# Side-chain preferences of a minibinder against a DUF6950 domain-containing protein

## The starting design and its site

The starting design was a helical minibinder of 90 residues that lay with its first two helices against the target, a DUF6950 domain-containing protein from the Rhizobium/Agrobacterium group. All structures described here were computed models, and all binding outcomes were predictions drawn from them rather than measurements.

Target sequence: MTDISEMLKAYLAEAEDAPMVWGESDCSTWPAKWVERVRGVSVPLPAWSSREEAHALMRDTGSLVSLWDEALSECGIYETAVPSIGDVGVILSHAHGEAGGIFIDGGYFAWRAEPTGYRILRPRQNTIVKVWSIQ

Starting design: SLKFLEEQAMVNLDEALLDFESGVSEKEIKQDFVNLFAFIRKRVDDKEDFKRLLRRIRERVAEKIREADTPIKRRLWEMAYEQIEEDLKK

Predicted complex (target, then binder):
């Protein structure tokens, strides 16, 4: 199998200059499509096509965490306590609130950002809301 | 790209300011800066490109020091400036 670290480098490179598109590559769908690429499964997220629609779905479900917990468990992706490279998760940042993204090397976390690319942060332990193991 | 990494550095420094204003210790903040610049170093092959990147970040940090309207903001940006100076000496 291809090394997760090499796959992740490529995935990040694809996003660096790519526009963020609600419903296709945003803070929920970008990490979900990463899971699909690595695990070869379909992540059953509901569809949305705008910021307003995405926020409405999160409010109806309760949170991004709840939305992902349902979808990921259905495809055999489960919570873990300590993030490893390639795991997906939700963090809570001062500037961005809840952000869904992918853990990368060095304890850093990457999430899709408007208008293009992604942002990285090294979250403090107490701001990591939930982590799901890619393995 | 170097521009991408410069913007990520600023994102991380801005988040560190909010952490510092929320009571995160100077020791933890300084460690965050050590970690940030080590992370960036790994992603820049050419040492002279890394130094040029640090100088650009230093310029933006210097602007933040001049603009700081509270002692906490000034101290945060001064810590960032000091760490960049340390990394430039390596």
């Amino acid at each position: 199998m291809t090394d997760i670290s090499e796959m992740l480098k490529a995935y990040l490179a694809e996003a660096e200059d790519a526009p963020m598109v609600w419903g296709e590559s945003d803070c929920s769908t970008w990490p979900a499509k990463w899971v699909e690429r690595v695990r070869g499964v379909s992540v059953p997220l509901p569809a949305w096509s705008s910021r307003e629609e995405a926020h409405a779905l999160m409010r109806d479900t309760g949170s991004l965490v709840s939305l992902w917990d349902e979808a990921l468990s259905e495809c055999g992706i489960y919570e873990t306590a300590v993030p490893s490279i390639g795991d997906v998760g939700v963090i809570l940042s001062h500037a961005h609130g809840e952000a869904g993204g992918i853990f990368i090397d060095g304890g850093y976390f990457a999430w899709r950002a408007e208008p293009t690319g992604y942002r990285i942060l090294r979250p403090r332990q107490n701001t990591i809301v939930k982590v799901w193991s890619i393995q | 790209s170097l521009k991408f990494l410069e913007e990520q550095a600023m994102v991380n420094l801005d988040e560190a300011l909010l952490d510092f204003e929320s009571g995160v210790s100077e020791k933890e903040i300084k460690q965050d800066f050590v970690n940030l610049f080590a992370f960036i170093r790994k992603r820049v092959d050419d040492k002279e490109d890394f130094k040029r990147l640090l100088r650009r970040i230093r310029e933006r940090v210097a602007e933040k020091i001049r603009e700081a309207d509270t002692p906490i903001k000034r101290r945060l940006w001064e810590m960032a400036y000091e760490q960049i100076e340390e990394d430039l000496k390596k």

Binder helix 1 ran along the target strand from Tyr118 to Leu121, hydrogen bonding to its backbone, and reached from target Glu16 at one end to the loop bearing target His94 and Ala95 at the other. Helix 2 met target Ile104, Asp105 and Tyr108, together with Arg122 and Arg124 in the loop beyond the strand. Each variant was made from, and compared with, the best design so far, termed the working design.

## Helix 1 and the periphery

Lys3Arg replaced a helix 1 lysine that had no persistent contact with the target. It yielded a binder predicted to grip about as firmly as the starting design. The arginine likewise found no partner, consistent with a charge-preserving exchange outside the interface, and the edit was not kept.

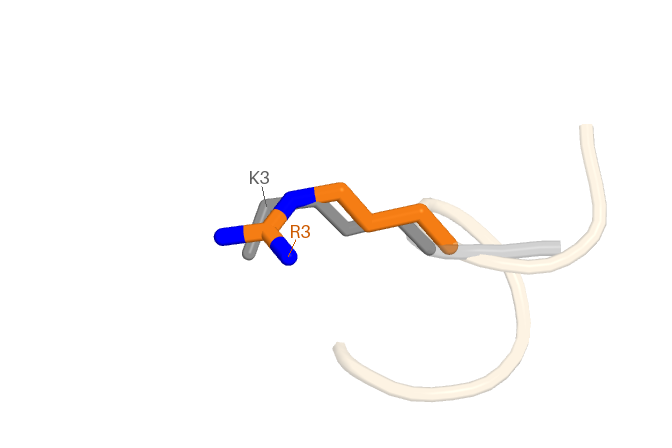
Lys3Arg, with the old side chain gray and the new one orange; target residues, blue in close-ups, are too distant to appear here. Each close-up shows one of several predicted models, with close polar atoms joined by dashes; the text follows the consensus of the predictions, so the two can differ.

Ser22Glu altered a serine at the end of helix 1 that only grazed target His94. The binder with this edit roughly matched the working design in predicted binding. The longer glutamate rested against His94, while binder Glu15 lost its hydrogen bond to the backbone of target Ala95. These changes may have been minor or may have cancelled, and serine was retained.

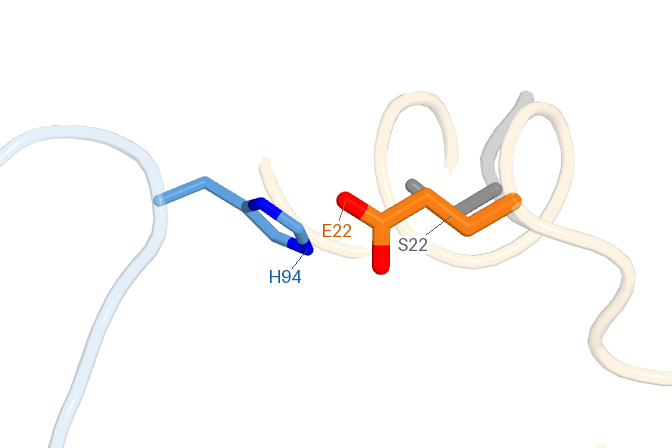
Ser22Glu beside target His94.

Leu76Phe changed a helix 4 leucine that made no lasting contact with the target. Following the edit, predicted binding was essentially unaltered. The phenylalanine also stayed off the interface, and a salt bridge that appeared between binder Lys42 and target Asp105 brought no evident benefit. The variant was set aside.

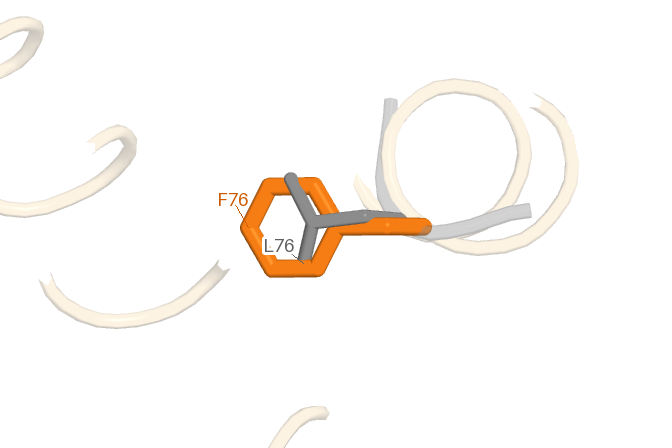
Leu76Phe, with no target residue near enough to be shown.

Phe4Asp replaced a helix 1 ring that lay against target Glu16 and Tyr118. The variant was predicted to be affinity-lowering and was discarded. The aspartate held no stable contact, and binder Ser1 lost its hydrogen bonds to Glu16. A short carboxylate probably could not cover the tyrosine and may also have been repelled by the glutamate.

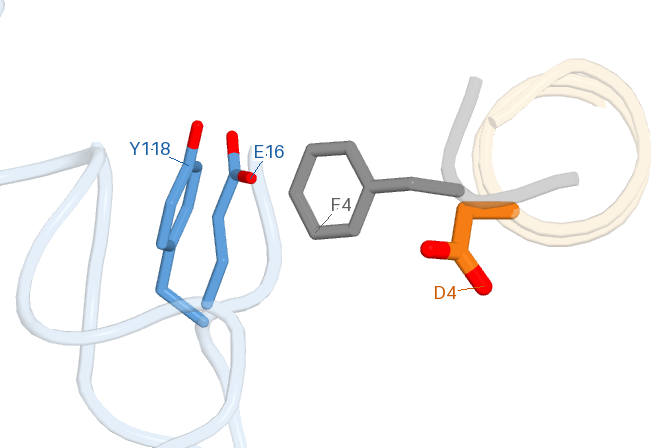
Phe4Asp with target Glu16 and Tyr118.

Val24Arg changed a valine in the loop after helix 1 that leaned on target Arg124. When this edit was made, predicted binding went down, so valine stayed. The new arginine still touched Arg124, but it brought like charges close together, and their repulsion was the likely cost.

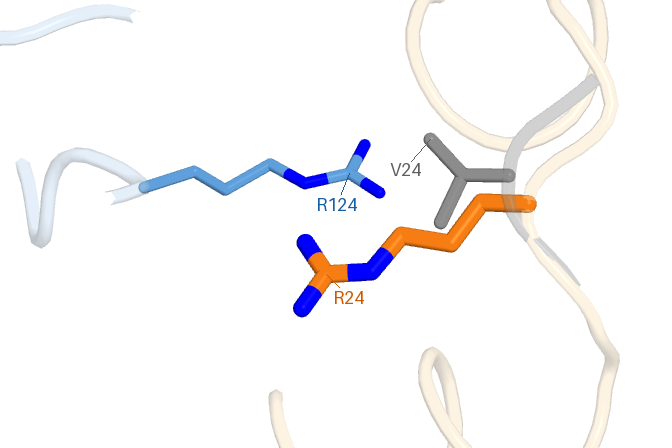
Val24Arg next to target Arg124.

Gln8Ala, Val11Leu and Leu76Phe were introduced together. In helix 1, Gln8 had hydrogen bonded to the backbone of target Tyr118 and Ile120 and lain against Arg119 and Ile120, whereas Val11 only brushed target Arg119, Ile120 and Leu121. Binder Leu76 lay outside the interface. Predicted binding was stronger than that of the working design, and all three edits were carried forward.

Binder Ala8 kept only the contact with target Ile120, Leu11 reached target Trp111 and Arg119, and Phe76 remained without a partner. Binder Phe4 traded target Glu16 for Ile120, binder Asn12 gained a hydrogen bond to the backbone of target Arg122, and binder Ser1 lost one to Glu16. Better nonpolar packing along the strand plausibly outweighed the glutamine's hydrogen bonds. Because Leu76Phe alone had been neutral, the gain probably arose in helix 1, although the edits there could not be separated.

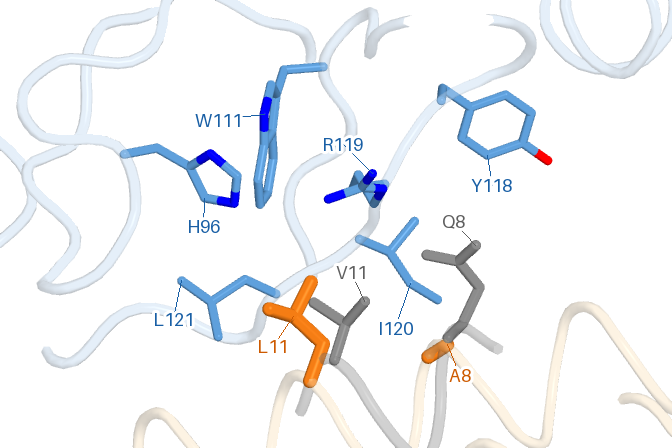
Gln8Ala and Val11Leu among target His96, Trp111 and Tyr118 to Leu121.

Val24Ile enlarged the loop valine that rested on target Arg124. It produced a binder expected to hold the target about as firmly as the working design, and it was not adopted. Isoleucine made the same contact, so its extra methyl group apparently added little.

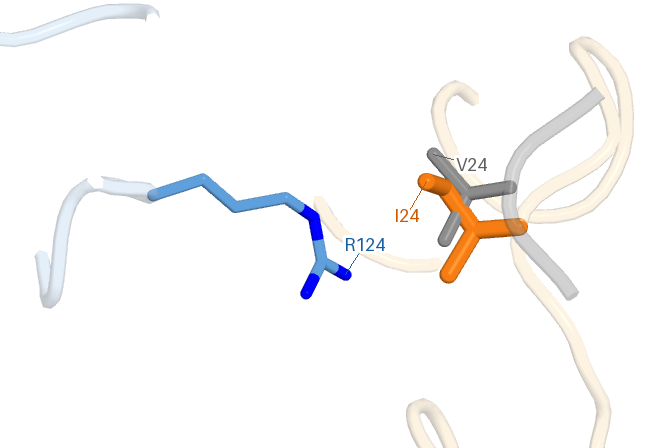
Val24Ile beside target Arg124.

Phe4Ile replaced the ring that now sat on target Tyr118 and Ile120. The resulting binder was predicted to outbind the working design and took its place. Ile4 lay against target Glu16 and Tyr118, and binder Leu11 gained contact with target Leu121, although binder Glu15 and Val24 drew away from target Ser93 and Arg124, respectively. Taken with the aspartate result, this suggested that position 4 needed a nonpolar side chain, with a branched aliphatic one perhaps seating the helix better than a ring.

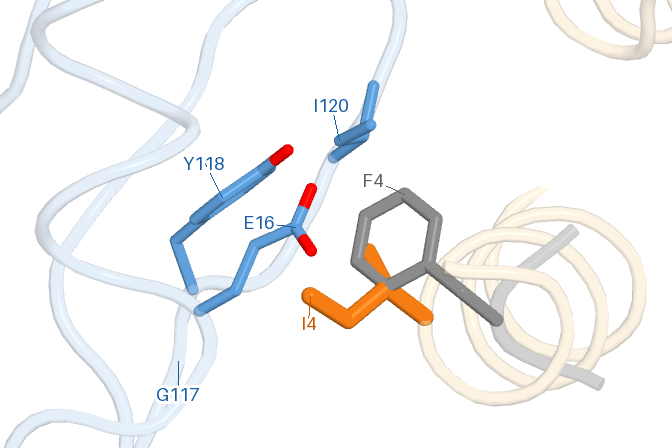
Phe4Ile with target Glu16, Gly117, Tyr118 and Ile120.

Leu18Lys exchanged a helix 1 leucine that touched target His94. After the edit, computed binding was enhanced, and the lysine was kept. It too lay against His94. Elsewhere, binder Glu28 formed a salt bridge with target Arg124, binder Glu15 regained target Ser93, and the backbone of binder Leu36 hydrogen bonded to target Tyr108. The local contact did not explain the gain, which may have reflected these wider adjustments.

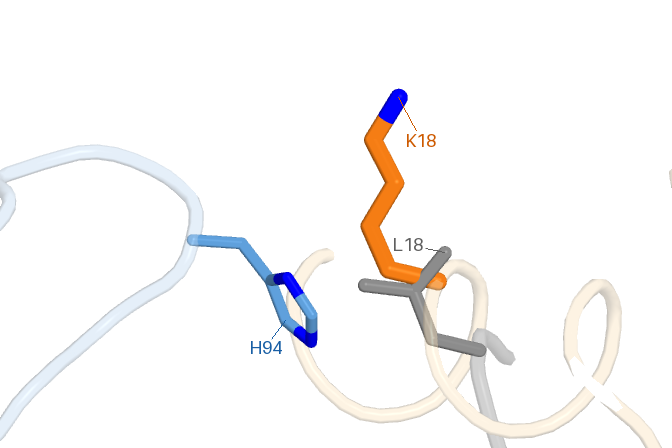
Leu18Lys against target His94.

## Helix 2 and the target's His94 loop

Phe39His altered a helix 2 ring nestled among target Ile104, Tyr108 and Ile120. The prediction classed this variant as affinity-lowering, and phenylalanine was retained. Histidine touched only Tyr108, while binder Ala8 lost target Ile120 and binder Asp32 lost a salt bridge with target Arg122. The smaller, more polar ring was probably a poor partner for the isoleucines.

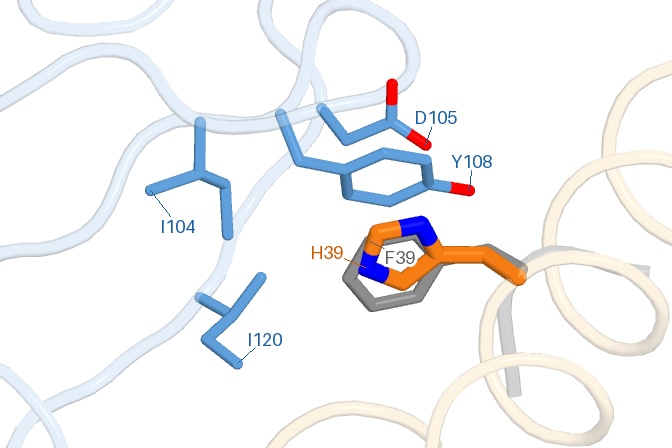
Phe39His among target Ile104, Asp105, Tyr108 and Ile120.

Arg43Glu reversed the charge of a helix 2 residue that formed a salt bridge with target Asp105. With this edit in place, predicted binding stayed about level, and the working design was unchanged. The glutamate sat near the like-charged Asp105, and the bridge from binder Asp32 to target Arg122 disappeared. Neither ion pair seemed to contribute much, perhaps because water screened them.

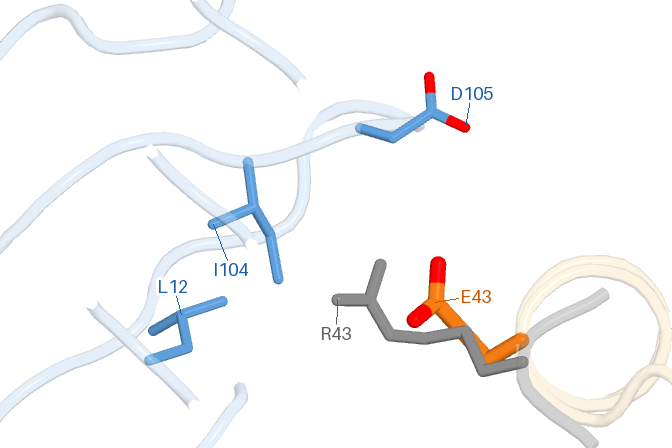
Arg43Glu near target Leu12, Ile104 and Asp105.

Lys18His replaced the helix 1 lysine lying on target His94. Its modelled binding was on par with that of the working design, which kept lysine. Histidine preserved the contact, although the backbone of binder Leu36 lost its hydrogen bond to target Tyr108. Since histidine did about as well as lysine, the advantage over leucine may have come from polarity more than from a full positive charge.

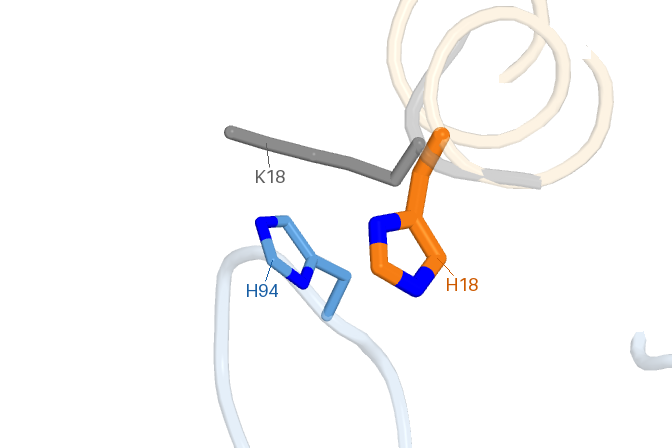
Lys18His alongside target His94.

Glu15Lys, Val24Leu and Glu28Val were combined in one variant. Binder Glu15, in helix 1, had contacted target Ser93, His94 and Leu121 and hydrogen bonded to the backbone of His94 and Ala95. Binder Val24 skimmed target Arg124, with which Glu28 of helix 2 formed a salt bridge. The edits yielded a binder predicted to grip far less firmly, and they were dropped. It could not be placed reliably on the target, so its contacts were unknown. Lysine cannot accept hydrogen bonds as glutamate does, and valine cannot form a salt bridge, but no single edit could be blamed.

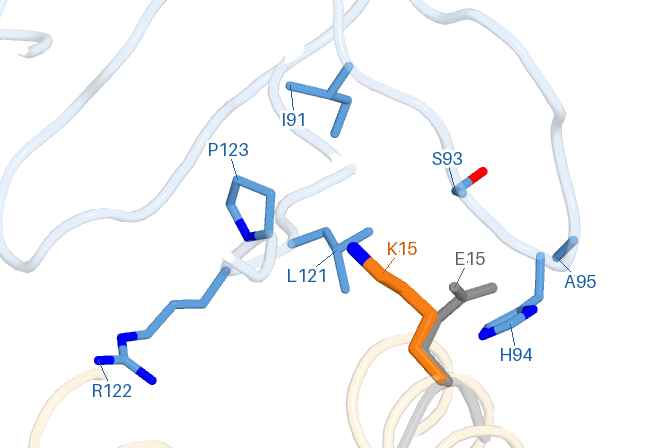
Glu15Lys, laid onto the earlier design's pose, with target Ile91, Ser93 to Ala95 and Leu121 to Pro123.

Arg43Asn put a short, neutral amide in place of the arginine paired with target Asp105. This binder matched the working design in the prediction and was not taken further. Asparagine made no sustained contact, and binder Asp32 again lost its bridge to target Arg122. As with glutamate, the result implied that the charge at position 43 mattered little.

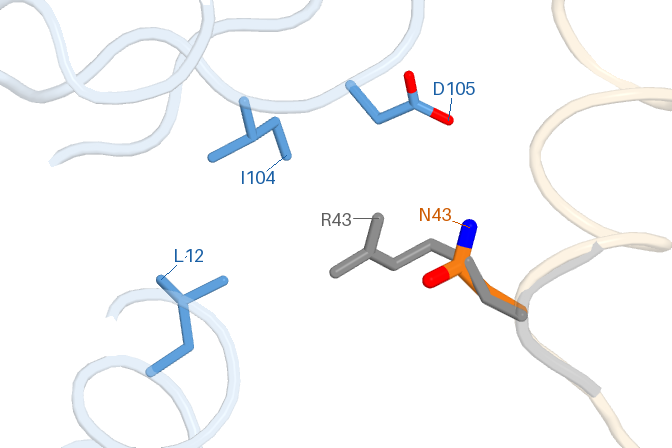
Arg43Asn with target Leu12, Ile104 and Asp105.

Asn35Val changed a helix 2 residue in only glancing contact with target Tyr108 and Arg122. Following the edit, computed binding was much the same, and asparagine remained. Valine settled against both residues, but the backbone hydrogen bond from binder Leu36 to Tyr108 was lost. The added packing was apparently too modest to give a net gain.

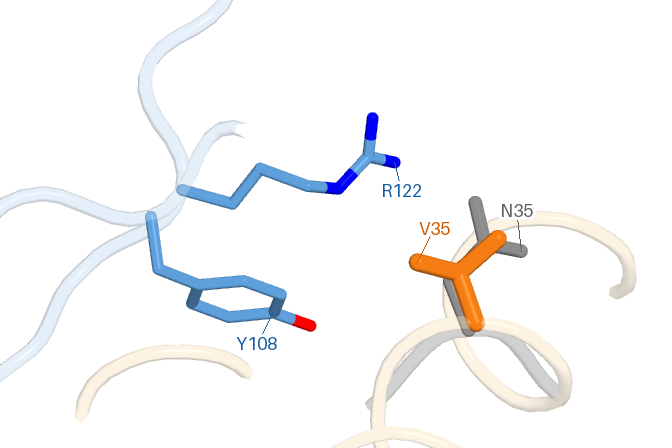
Asn35Val beside target Tyr108 and Arg122.

## The polar middle of helix 1

Asn12Phe replaced an asparagine that hydrogen bonded to the backbone of target Ile120 and Arg122 and touched Leu121. The variant was predicted to be strongly affinity-lowering and was rejected. No dependable model of the complex emerged. A phenyl ring could not have reproduced the amide's hydrogen bonds, and it was probably too bulky for so close an approach to the target backbone.

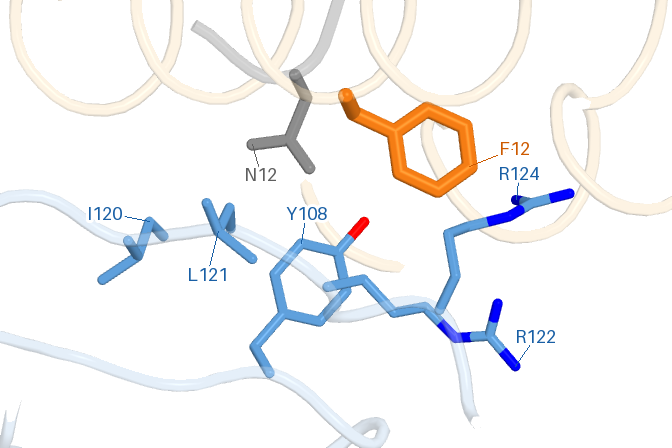
Asn12Phe with target Tyr108, Ile120, Leu121, Arg122 and Arg124.

Glu15Ile removed the carboxylate bonded to the backbone of target His94 and Ala95, from a residue that also lay against target Ser93 and Leu121. When this edit was made, predicted binding fell steeply, and glutamate was retained. Isoleucine touched only Leu121, and binder Leu11, Lys18 and Asp19 lost their packing against target Arg119, His94 and Arg124, respectively. The glutamate's hold on the loop therefore seemed to position much of helix 1, which a shorter, nonpolar side chain could not do.

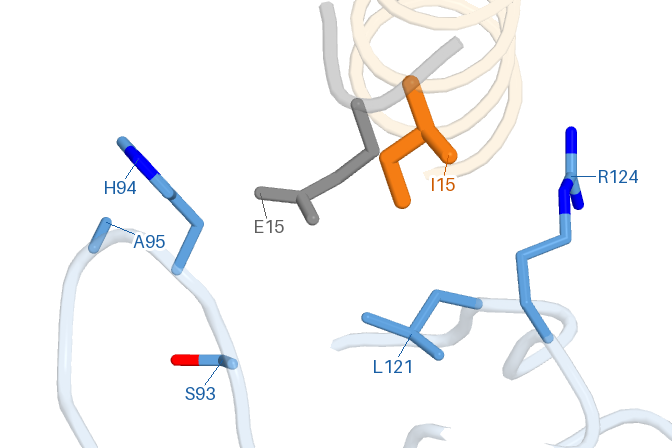
Glu15Ile among target Ser93, His94, Ala95, Leu121 and Arg124.

Glu15Val, Asp19Trp and Phe39Arg spanned both interface helices. Binder Glu15 had held the backbone of the target's His94 loop, binder Asp19 had hydrogen bonded to His94 and formed a salt bridge with target Arg124, and binder Phe39 had covered target Ile104, Tyr108 and Ile120. Predicted binding was far weaker than that of the working design, and none of the edits was kept. The binder's position was too uncertain for contacts to be assigned. The loss agreed with the single edits at positions 15 and 39, but the share of each change, including the tryptophan, was unresolved.

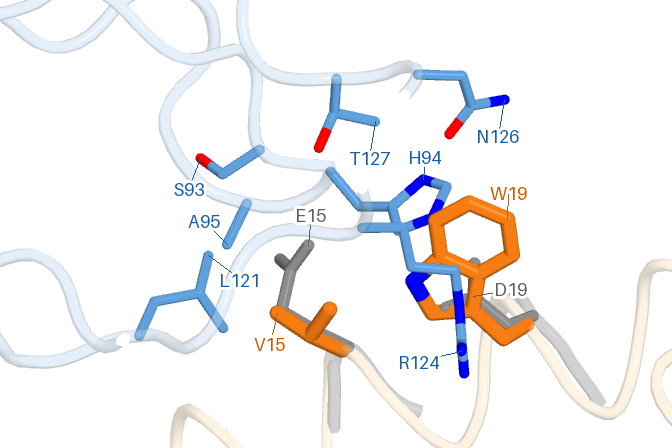
Glu15Val and Asp19Trp, laid onto the earlier design's pose, with target Ser93 to Ala95, Leu121, Arg124, Asn126 and Thr127.

## The interface as a whole

The best design was the one established by Leu18Lys, which also carried Phe4Ile, Gln8Ala, Val11Leu and Leu76Phe. It was predicted to bind far better than the starting design, and its interface was modelled with confidence.

Final design: SLKILEEAAMLNLDEALKDFESGVSEKEIKQDFVNLFAFIRKRVDDKEDFKRLLRRIRERVAEKIREADTPIKRRFWEMAYEQIEEDLKK

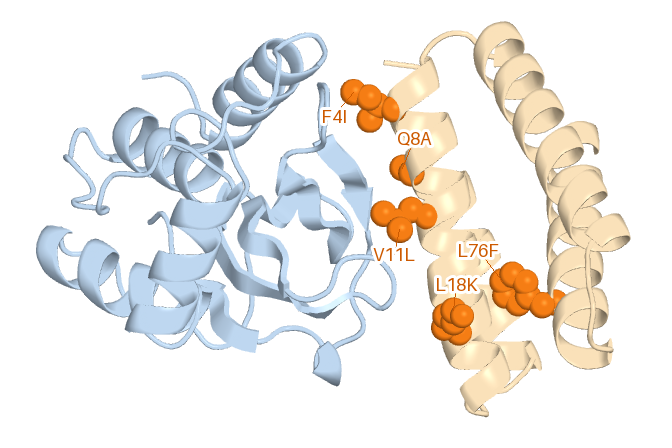
The final complex, with the target pale blue, the binder pale orange and side chains that differ from the start as orange spheres.

The predictions favored a binder whose first helix hydrogen bonded to the target's backbone, through a small amide at position 12 facing target Ile120 and Arg122 and a glutamate at position 15 facing target His94 and Ala95. Around these they favored nonpolar packing: isoleucine at position 4 on target Tyr118, alanine at 8 together with leucine at 11 along the strand, and phenylalanine at 39 over target Ile104, Tyr108 and Ile120. Lysine or histidine suited position 18. Binder Asp19, Glu28 and Asp32 gave target Arg124 an acidic surrounding, although none was tested alone.

The predictions disfavored hydrophobic replacements at binder positions 12 and 15, an acid at 4, a polar ring at 39 and a positive charge at 24 beside target Arg124. The single edits tried at binder positions 3, 22, 35, 43 and 76 left predicted binding about the same, making these the likeliest places to tolerate change.